The target is a LytTR family DNA-binding domain-containing protein from Runella sp.

Target sequence: MIKKESANSDFIFVKEGYDWVRVSIEDLLYIESDGNYLTFKEKSRKILTRMTMTEALEMLPQKHFFRIHKSYLVNLKHIQKIEKHQVSVLGNELVPISANARDEFMEALRQTWNVK

Starting binder: SLLRKEDGVYVFEYDGRERRKRDSDSLKRFLDIMSEEDPAAAKLFAALFRALKKLEAEEAAAQ

In silico complex, binder last:
């Protein structure tokens, strides 16, 4: 039985239309959900795939990704600024923080990154 | 203008800072969600949504 490991992959594959598309974990900034689809936002491109947020969390290194909003999963390594209602990621792009996720999000940052 | 497009990227001001979203679908989603998460700025988000629709219509007409 093949065991799925989420913590050590440099990349994953997702299906966009008829294609299997390689997503580099290092280049992945955040994931946005709308309906039955996720958009994977890499540094230079986006990939649209039919997938649930639960499935995405199972594929990704859990240590570096956080469910910052019911509709957003953010790569903690790419956060540039943390504000009241949003974070900015590379390229000054905004990702919302839900009010109910904020305290857990700040705690995750303190444990991962020298944030006081 | 309230919303402009520079080198393919949407640019607007929110909360005293210049902000960016790289495509129209992402901006529409962001504005919709932020109307709930920051209701004090809901009028701005509605105005930005209308500005985006106007830009899209202008781009379509220029084809």
């Amino acid at each position: 039985m093949i065991k799925k490991e989420s913590a050590n992959s440099d990349f994953i594959f997702v299906k966009e239309g008829y294609d299997w598309v390689r997503v580099s974990i290092e280049d992945l900034l955040y994931i946005e959900s709308d309906g039955n689809y996720l958009t994977f936002k890499e540094k230079s491109r986006k990939i649209l795939t039919r997938m649930t947020m639960t499935e995405a969390l199972e594929m990704l290194p859990q240590k570096h990704f956080f469910r910052i909003h019911k509709s957003y999963l953010v790569n903690l390594k790419h956060i540039q600024k943390i504000e009241k209602h949003q974070v900015s990621v590379l390229g000054n792009e905004l990702v919302p923080i839900s009010a109910n996720a904020r305290d857990e999000f700040m705690e995750a940052l303190r444990q991962t990154w020298n944030v006081k | 203008s309230l919303l402009r497009k520079e080198d393919g990227v949407y640019v607007f001001e929110y909360d005293g800072r210049e902000r960016r979203k790289r495509d129209s679908d992402s901006l529409k989603r962001f504005l919709d969600i932020m109307s709930e998460e920051d209701p004090a700025a809901a009028k701005l988000f509605a105005a930005l949504f209308r500005a985006l629709k106007k830009l899209e219509a202008e781009e379509a007409a220029a084809q």

All structures and binding outcomes here come from computational prediction, and none has been measured.

## Round 1: Y14→H, D38→E

With Y14→H and D38→E in the binder, predicted affinity falls sharply. In the starting design, our first reference, strand residue Y14 rests against the target's L94, and loop residue D38 against its H85. Histidine is a smaller, more polar partner for leucine, and glutamate pushes the acid farther out. Either could disturb the fit, but the variant has no reliable pose to show which.

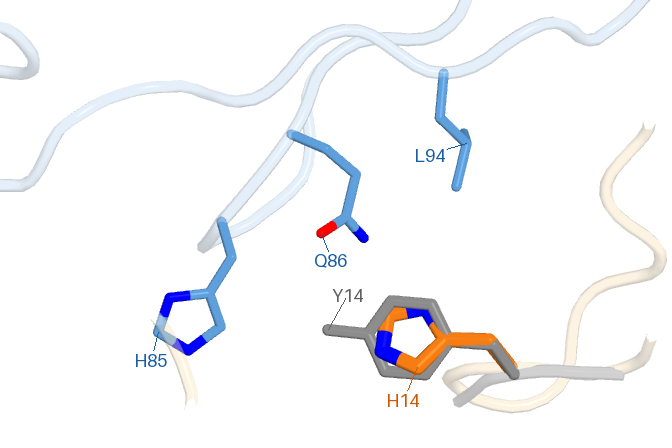
Y14→H overlaid on the reference pose near target H85, Q86 and L94, with the old side chain gray, the new one orange and target residues blue. In every panel, a dashed line is a polar contact in that particular model; the description keeps to bonds found in a majority of the models.

## Round 2: Y14→F, R19→Y

Y14→F and R19→Y together raise predicted affinity. Binder R19 had formed a salt bridge with target E83 and touched L94. Y19 gives up the bridge and lies across S88, N92 and L94, while F14 shifts its contact from L94 to Q86.

Elsewhere, binder F12 reaches target L94, F30 picks up V95, and R29 pairs with E32. The salt bridges from binder R17 to E83 and K21 to E93 disappear. Aromatic cover around L94 seems worth more than the lost charge pairs, though neither mutation can be credited alone. This becomes the reference.

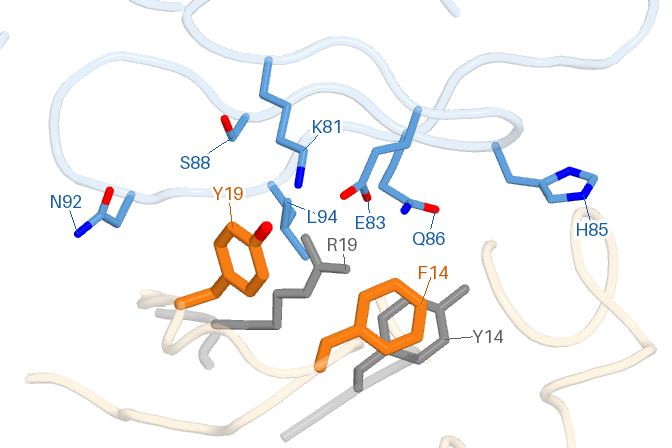
Y14→F and R19→Y with target E83, Q86, S88, N92 and L94.

## Round 3: F14→E, E18→R

Predicted affinity is much lower with F14→E and E18→R. Binder F14 had packed against target Q86, whereas E18, on the next strand, only grazed N92. Replacing a ring with an acid near the target's L94 and acidic E83 is the likelier problem, but the charge reversal at 18 may contribute.

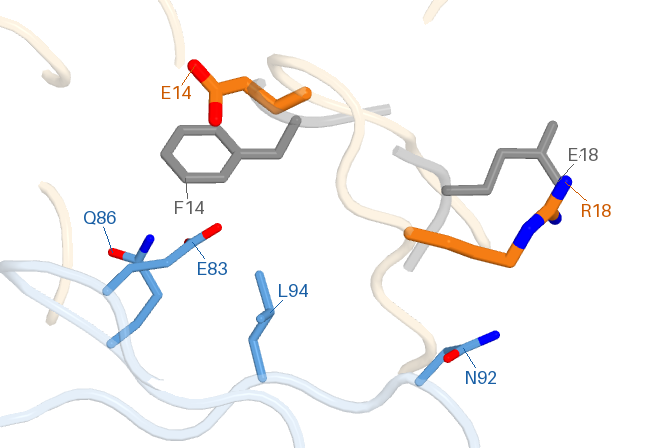
F14→E and E18→R overlaid on the reference pose, with target E83, Q86, N92 and L94.

## Round 4: Y19→R, S26→T, R29→A

Combining Y19→R, S26→T and R29→A brings a large fall in predicted affinity. Position 19 loses the ring that covered target S88, N92 and L94. In the binder's first helix, S26 had hydrogen bonded to target E32 and K41, and R29 had formed salt bridges with E32 and D34. Threonine keeps a hydroxyl but adds bulk, and alanine cannot pair with either acid, so all three mutations are suspects.

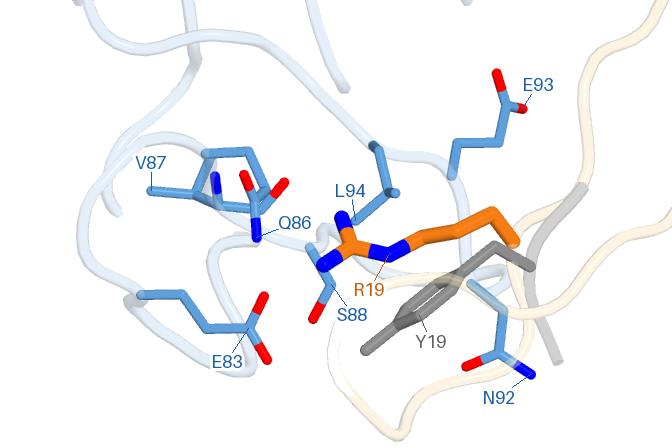
Y19→R overlaid on the reference pose, with target S88, N92 and L94.

## Round 5: R20→Q, D23→Q

After R20→Q and D23→Q, predicted affinity drops steeply. Binder R20 makes a backbone-to-backbone hydrogen bond with target N92, which glutamine could in principle keep. Loop residue D23 forms a salt bridge with target K46, which needs a negative charge. That makes D23→Q the easier explanation, although it is not isolated.

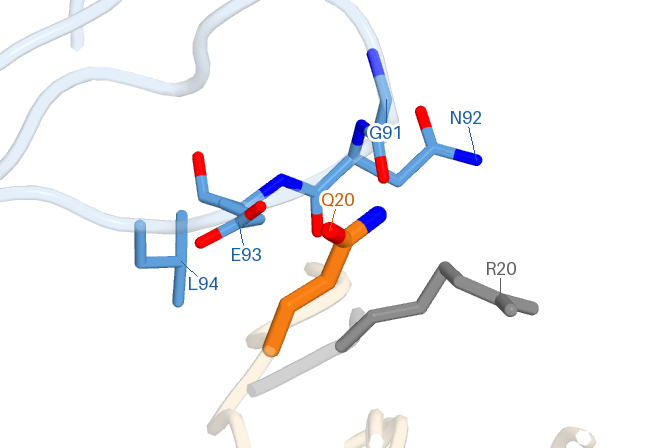
R20→Q overlaid on the reference pose, with target G91, N92 and E93.

## Round 6: Y19→Q, K21→A, I33→E

The trio Y19→Q, K21→A and I33→E leaves predicted affinity far lower. Glutamine lacks the flat face that binder Y19 offered target L94. Alanine cannot make K21's hydrogen bonds to target Y30 and the L94 backbone. Glutamate puts a charge where helix residue I33 nestled against target H69, Y72 and P96. With three sites disturbed, the cost cannot be apportioned.

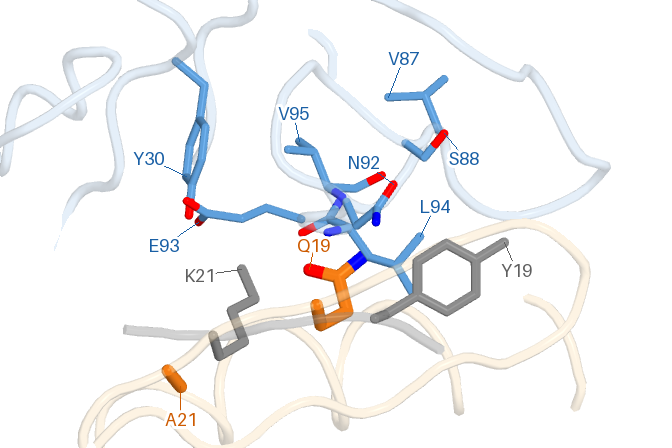
Y19→Q and K21→A overlaid on the reference pose, with target Y30, S88, N92 and L94.

## Round 7: R20→V, S26→E

Predicted affinity falls a long way with R20→V and S26→E. Valine generally suits a strand and could preserve binder R20's backbone bond to target N92. At 26, a small hydroxyl bonded to target E32 and K41 becomes a longer acid. It might attract K41, but could crowd the site and repel E32.

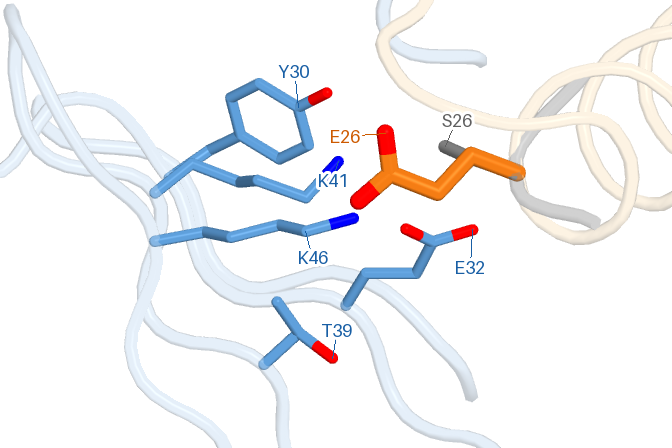
S26→E overlaid on the reference pose, with target E32, K41 and K46.

## Round 8: K21→A

On its own, K21→A lowers predicted affinity greatly. The binder's lysine reaches from its strand to hydrogen bond with target Y30 and the backbone of L94, and a methyl group can do neither. The position apparently needs a long side chain that donates hydrogen bonds. This loss could also be enough to explain round 6.

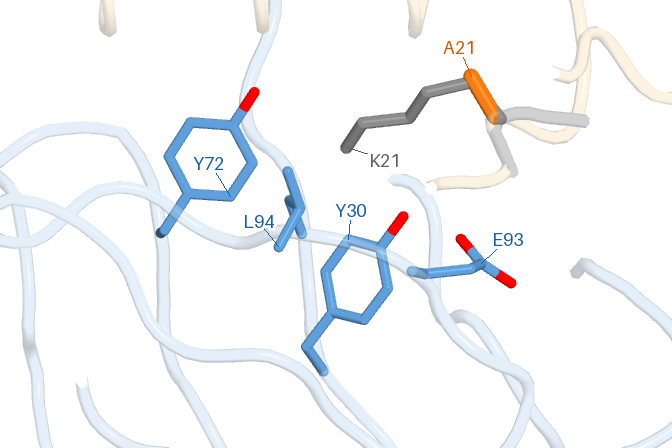
K21→A overlaid on the reference pose, with target Y30, E93 and L94.

## Round 9: E18→L, I33→E

E18→L with I33→E gives a much lower predicted affinity. Binder E18 has little contact to lose, only brushing target N92. Suspicion therefore falls on 33, where a carboxylate would have to shed water to sit against the target's Y72 and P96.

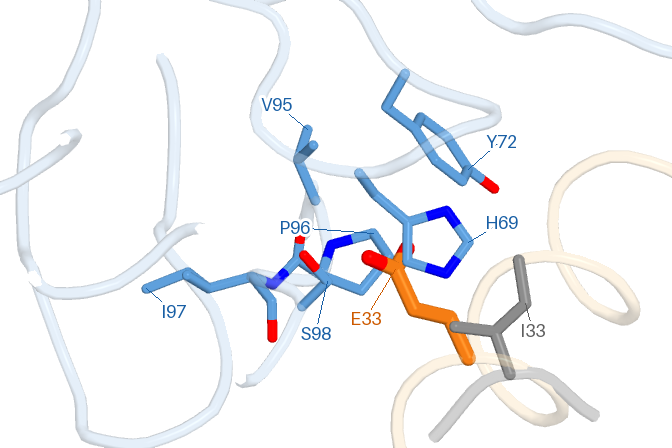
I33→E overlaid on the reference pose, with target H69, Y72 and P96.

## Round 10: Y19→F, R29→N, I33→R

When Y19→F, R29→N and I33→R are combined, predicted affinity plunges. Phenylalanine keeps the binder's ring against target L94 and removes only a hydroxyl. The other mutations are more drastic: asparagine cannot replace R29's salt bridges to target E32 and D34, and arginine brings length and charge to the contact with H69, Y72 and P96.

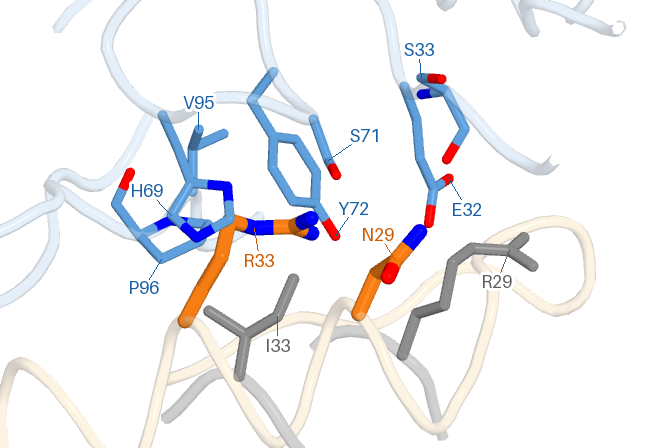
R29→N and I33→R overlaid on the reference pose, with target E32, H69, Y72 and P96.

## Round 11: R20→H, D23→I, F30→L

Predicted affinity is far lower for R20→H, D23→I and F30→L. Binder F30 spreads from the helix over target L94, V95 and P96, and leucine, though hydrophobic, may cover less of that stretch. Isoleucine at 23 removes the salt bridge to target K46. Histidine need not break position 20's backbone bond to N92, but its effect is inseparable from the others.

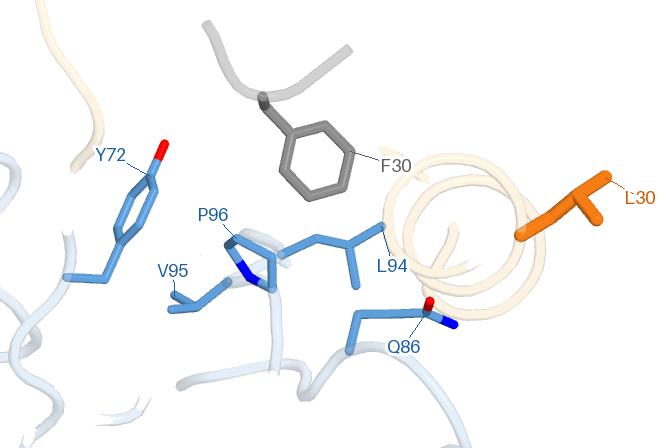
F30→L overlaid on the reference pose, with target L94, V95 and P96.

## Round 12: I33→F

The single mutation I33→F makes predicted affinity fall sharply. Binder I33 sits against target H69, Y72 and P96, rings that might look like good partners for phenylalanine. Since the side chain stays nonpolar, the likely trouble is size or shape: the helix may lie too close to the target to admit another ring.

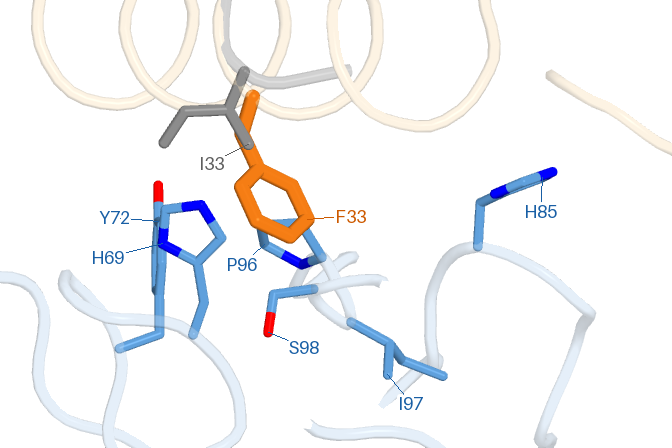
I33→F overlaid on the reference pose, with target H69, Y72 and P96.

## Round 13: E37→T

E37→T causes a steep drop in predicted affinity. Late in the binder's helix, E37 lies against target S98, hydrogen bonds to the backbone of A99, and uses its own backbone to bond with H85. Threonine is probably too short to reach A99, and its branching is less suited to a helix, which could also disturb the H85 bond.

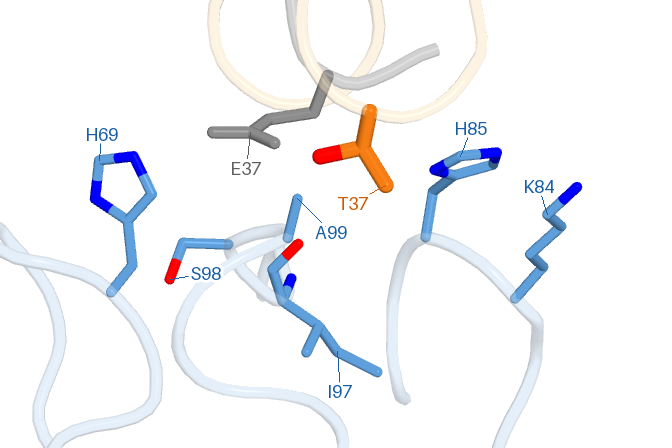
E37→T overlaid on the reference pose, with target H85, S98 and A99.

## Round 14: Y19→F, I33→K

With Y19→F and I33→K, predicted affinity ends up well below the reference. Binder position 19 keeps a ring for target S88, N92 and L94, while lysine adds a long, charged chain beside H69, Y72 and P96. Crowding at 33 would fit the earlier results, but the missing hydroxyl at 19 cannot be cleared of blame.

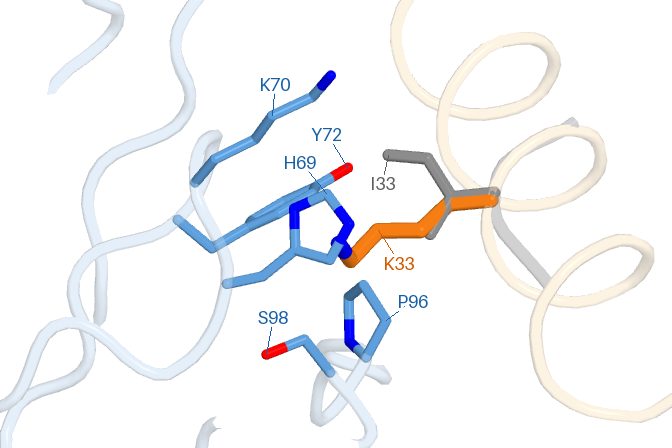
I33→K overlaid on the reference pose, with target H69, K70, Y72 and P96.

## Round 15: F14→K, F30→M

Predicted affinity falls heavily after F14→K and F30→M. The binder loses two rings, one against target Q86 and one over L94, V95 and P96. Lysine and methionine are both flexible and lack a broad, flat surface, so poorer packing at either site is plausible.

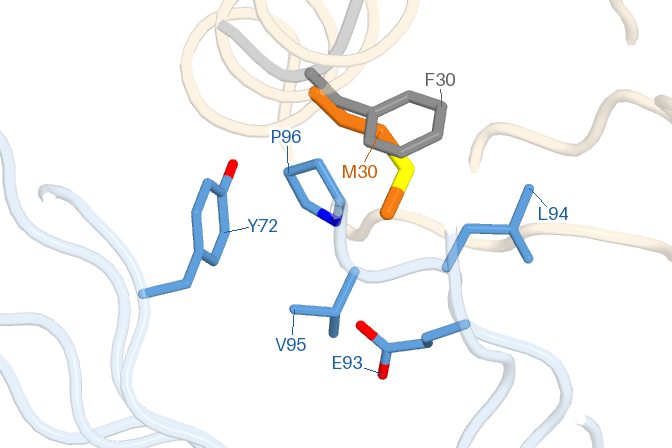
F30→M overlaid on the reference pose, with target L94, V95 and P96.

## Round 16: I33→A

With I33→A, predicted affinity rises sharply. Alanine still touches target H69 and P96 but gives up isoleucine's contact with Y72. Meanwhile, binder F30's backbone gains a hydrogen bond to target Y72, E36 forms a salt bridge with K70, and E37 hydrogen bonds to H69.

The inference is that a small side chain lets the helix settle better, so its neighbours gain more than position 33 loses. Alanine also favors helices. Limited room would fit the poor results of variants carrying F, E, R or K here. This is the new reference.

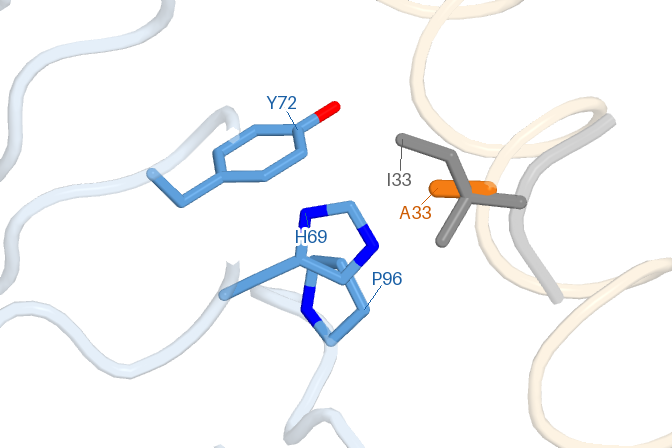
I33→A with target H69, Y72 and P96.

## Round 17: E18→P, K21→R, D25→E

Predicted affinity is higher with E18→P, K21→R and D25→E. Binder R21 keeps the hydrogen bond to the target's L94 backbone and trades the Y30 bond for a salt bridge with E32, despite approaching the like-charged K41. P18 only skims target N92, as E18 did, and position 25 has no lasting target contact before or after.

The new salt bridge is the most visible explanation, but the other mutations could act through the binder's own shape. All three carry forward into the reference.

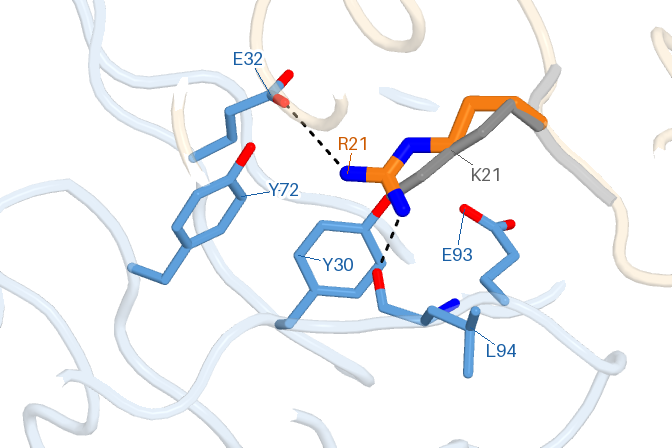
K21→R with target Y30, E32 and L94.

## Round 18: R20→K

R20→K leaves predicted affinity essentially unchanged. The binder's lysine keeps the backbone hydrogen bond with target N92 and loses arginine's packing against it, suggesting that this packing matters little. Both residues are long and positive, so the result does not show that any side chain would do. The reference keeps R20.

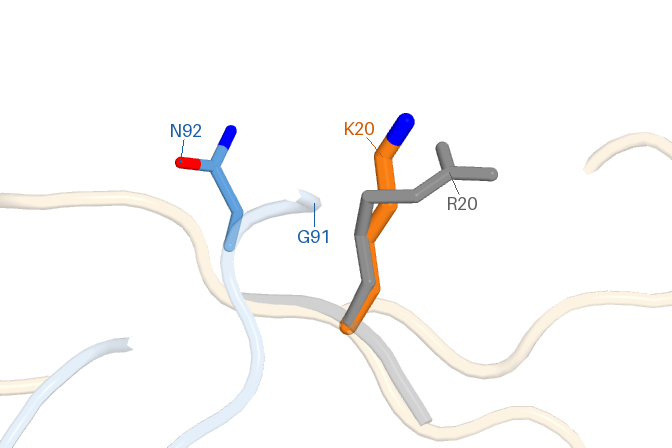
R20→K with target G91 and N92.

## Round 19: D23→Q, M34→Q, E36→D

Together, D23→Q, M34→Q and E36→D send predicted affinity far lower. The binder again loses the charge that pairs with target K46. Glutamine puts a polar amide where helix residue M34 fitted against target H85, Q86 and P96, and aspartate shortens E36, which by now meets K70 only marginally. The first two look more costly, though neither is isolated.

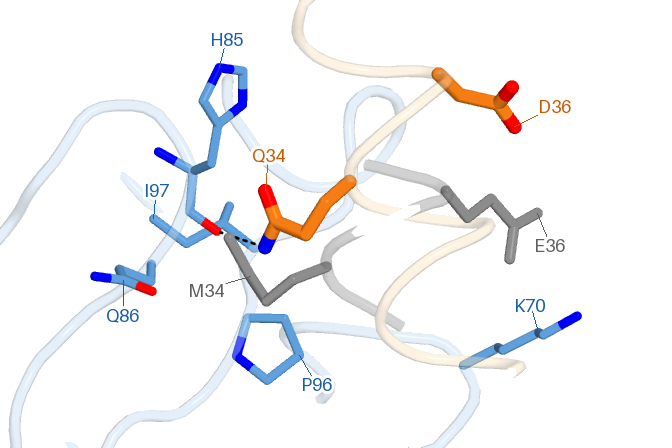
M34→Q and E36→D overlaid on the reference pose, with target K70, H85, Q86 and P96.

## What the predictions favor

The best design is the round 17 reference, which carries Y14→F, E18→P, R19→Y, K21→R, D25→E and I33→A. Its modelled interface is confident, and its predicted affinity is much higher than the starting binder's.

Final binder: SLLRKEDGVYVFEFDGRPYRRRDSESLKRFLDAMSEEDPAAAKLFAALFRALKKLEAEEAAAQ

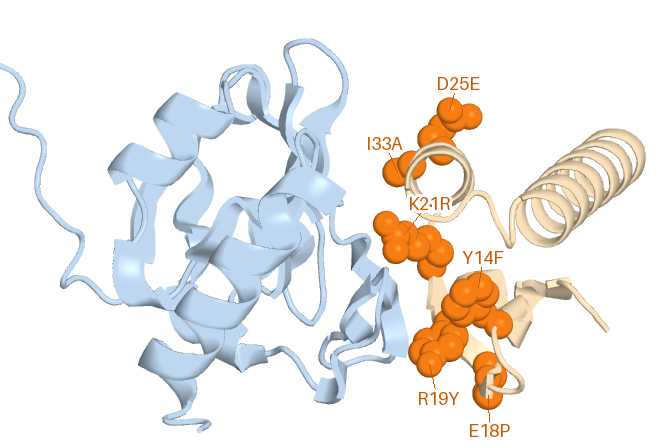
The final complex, with the target pale blue, the binder pale orange and side chains that differ from the start as orange spheres.

The predictions favor nonpolar cover over the target's L94 to P96 stretch. Binder F12, F14, Y19 and F30 surround L94, while F30, A33 and M34 meet P96. Position 33 does best when small, and the clearest single gain comes from trimming it to alanine.

Around that patch, the models favor a long, positive hydrogen bond donor at binder 21 for the target's L94 backbone and E32, and glutamate at 37 for H69 and the A99 backbone. Position 20 bonds to target N92 through its backbone and accepts arginine or lysine. Binder D23 pairs with target K46, S26 with E32 and K41, and R29 with D34. These look worth keeping, though they were only mutated alongside other positions.

The clearest things to avoid are a bulky ring at binder 33, alanine at 21 and threonine at 37. With less certainty, the predictions also disfavor charge at 14 or 33, losing the rings at 19 or 30, and removing the acid at 23.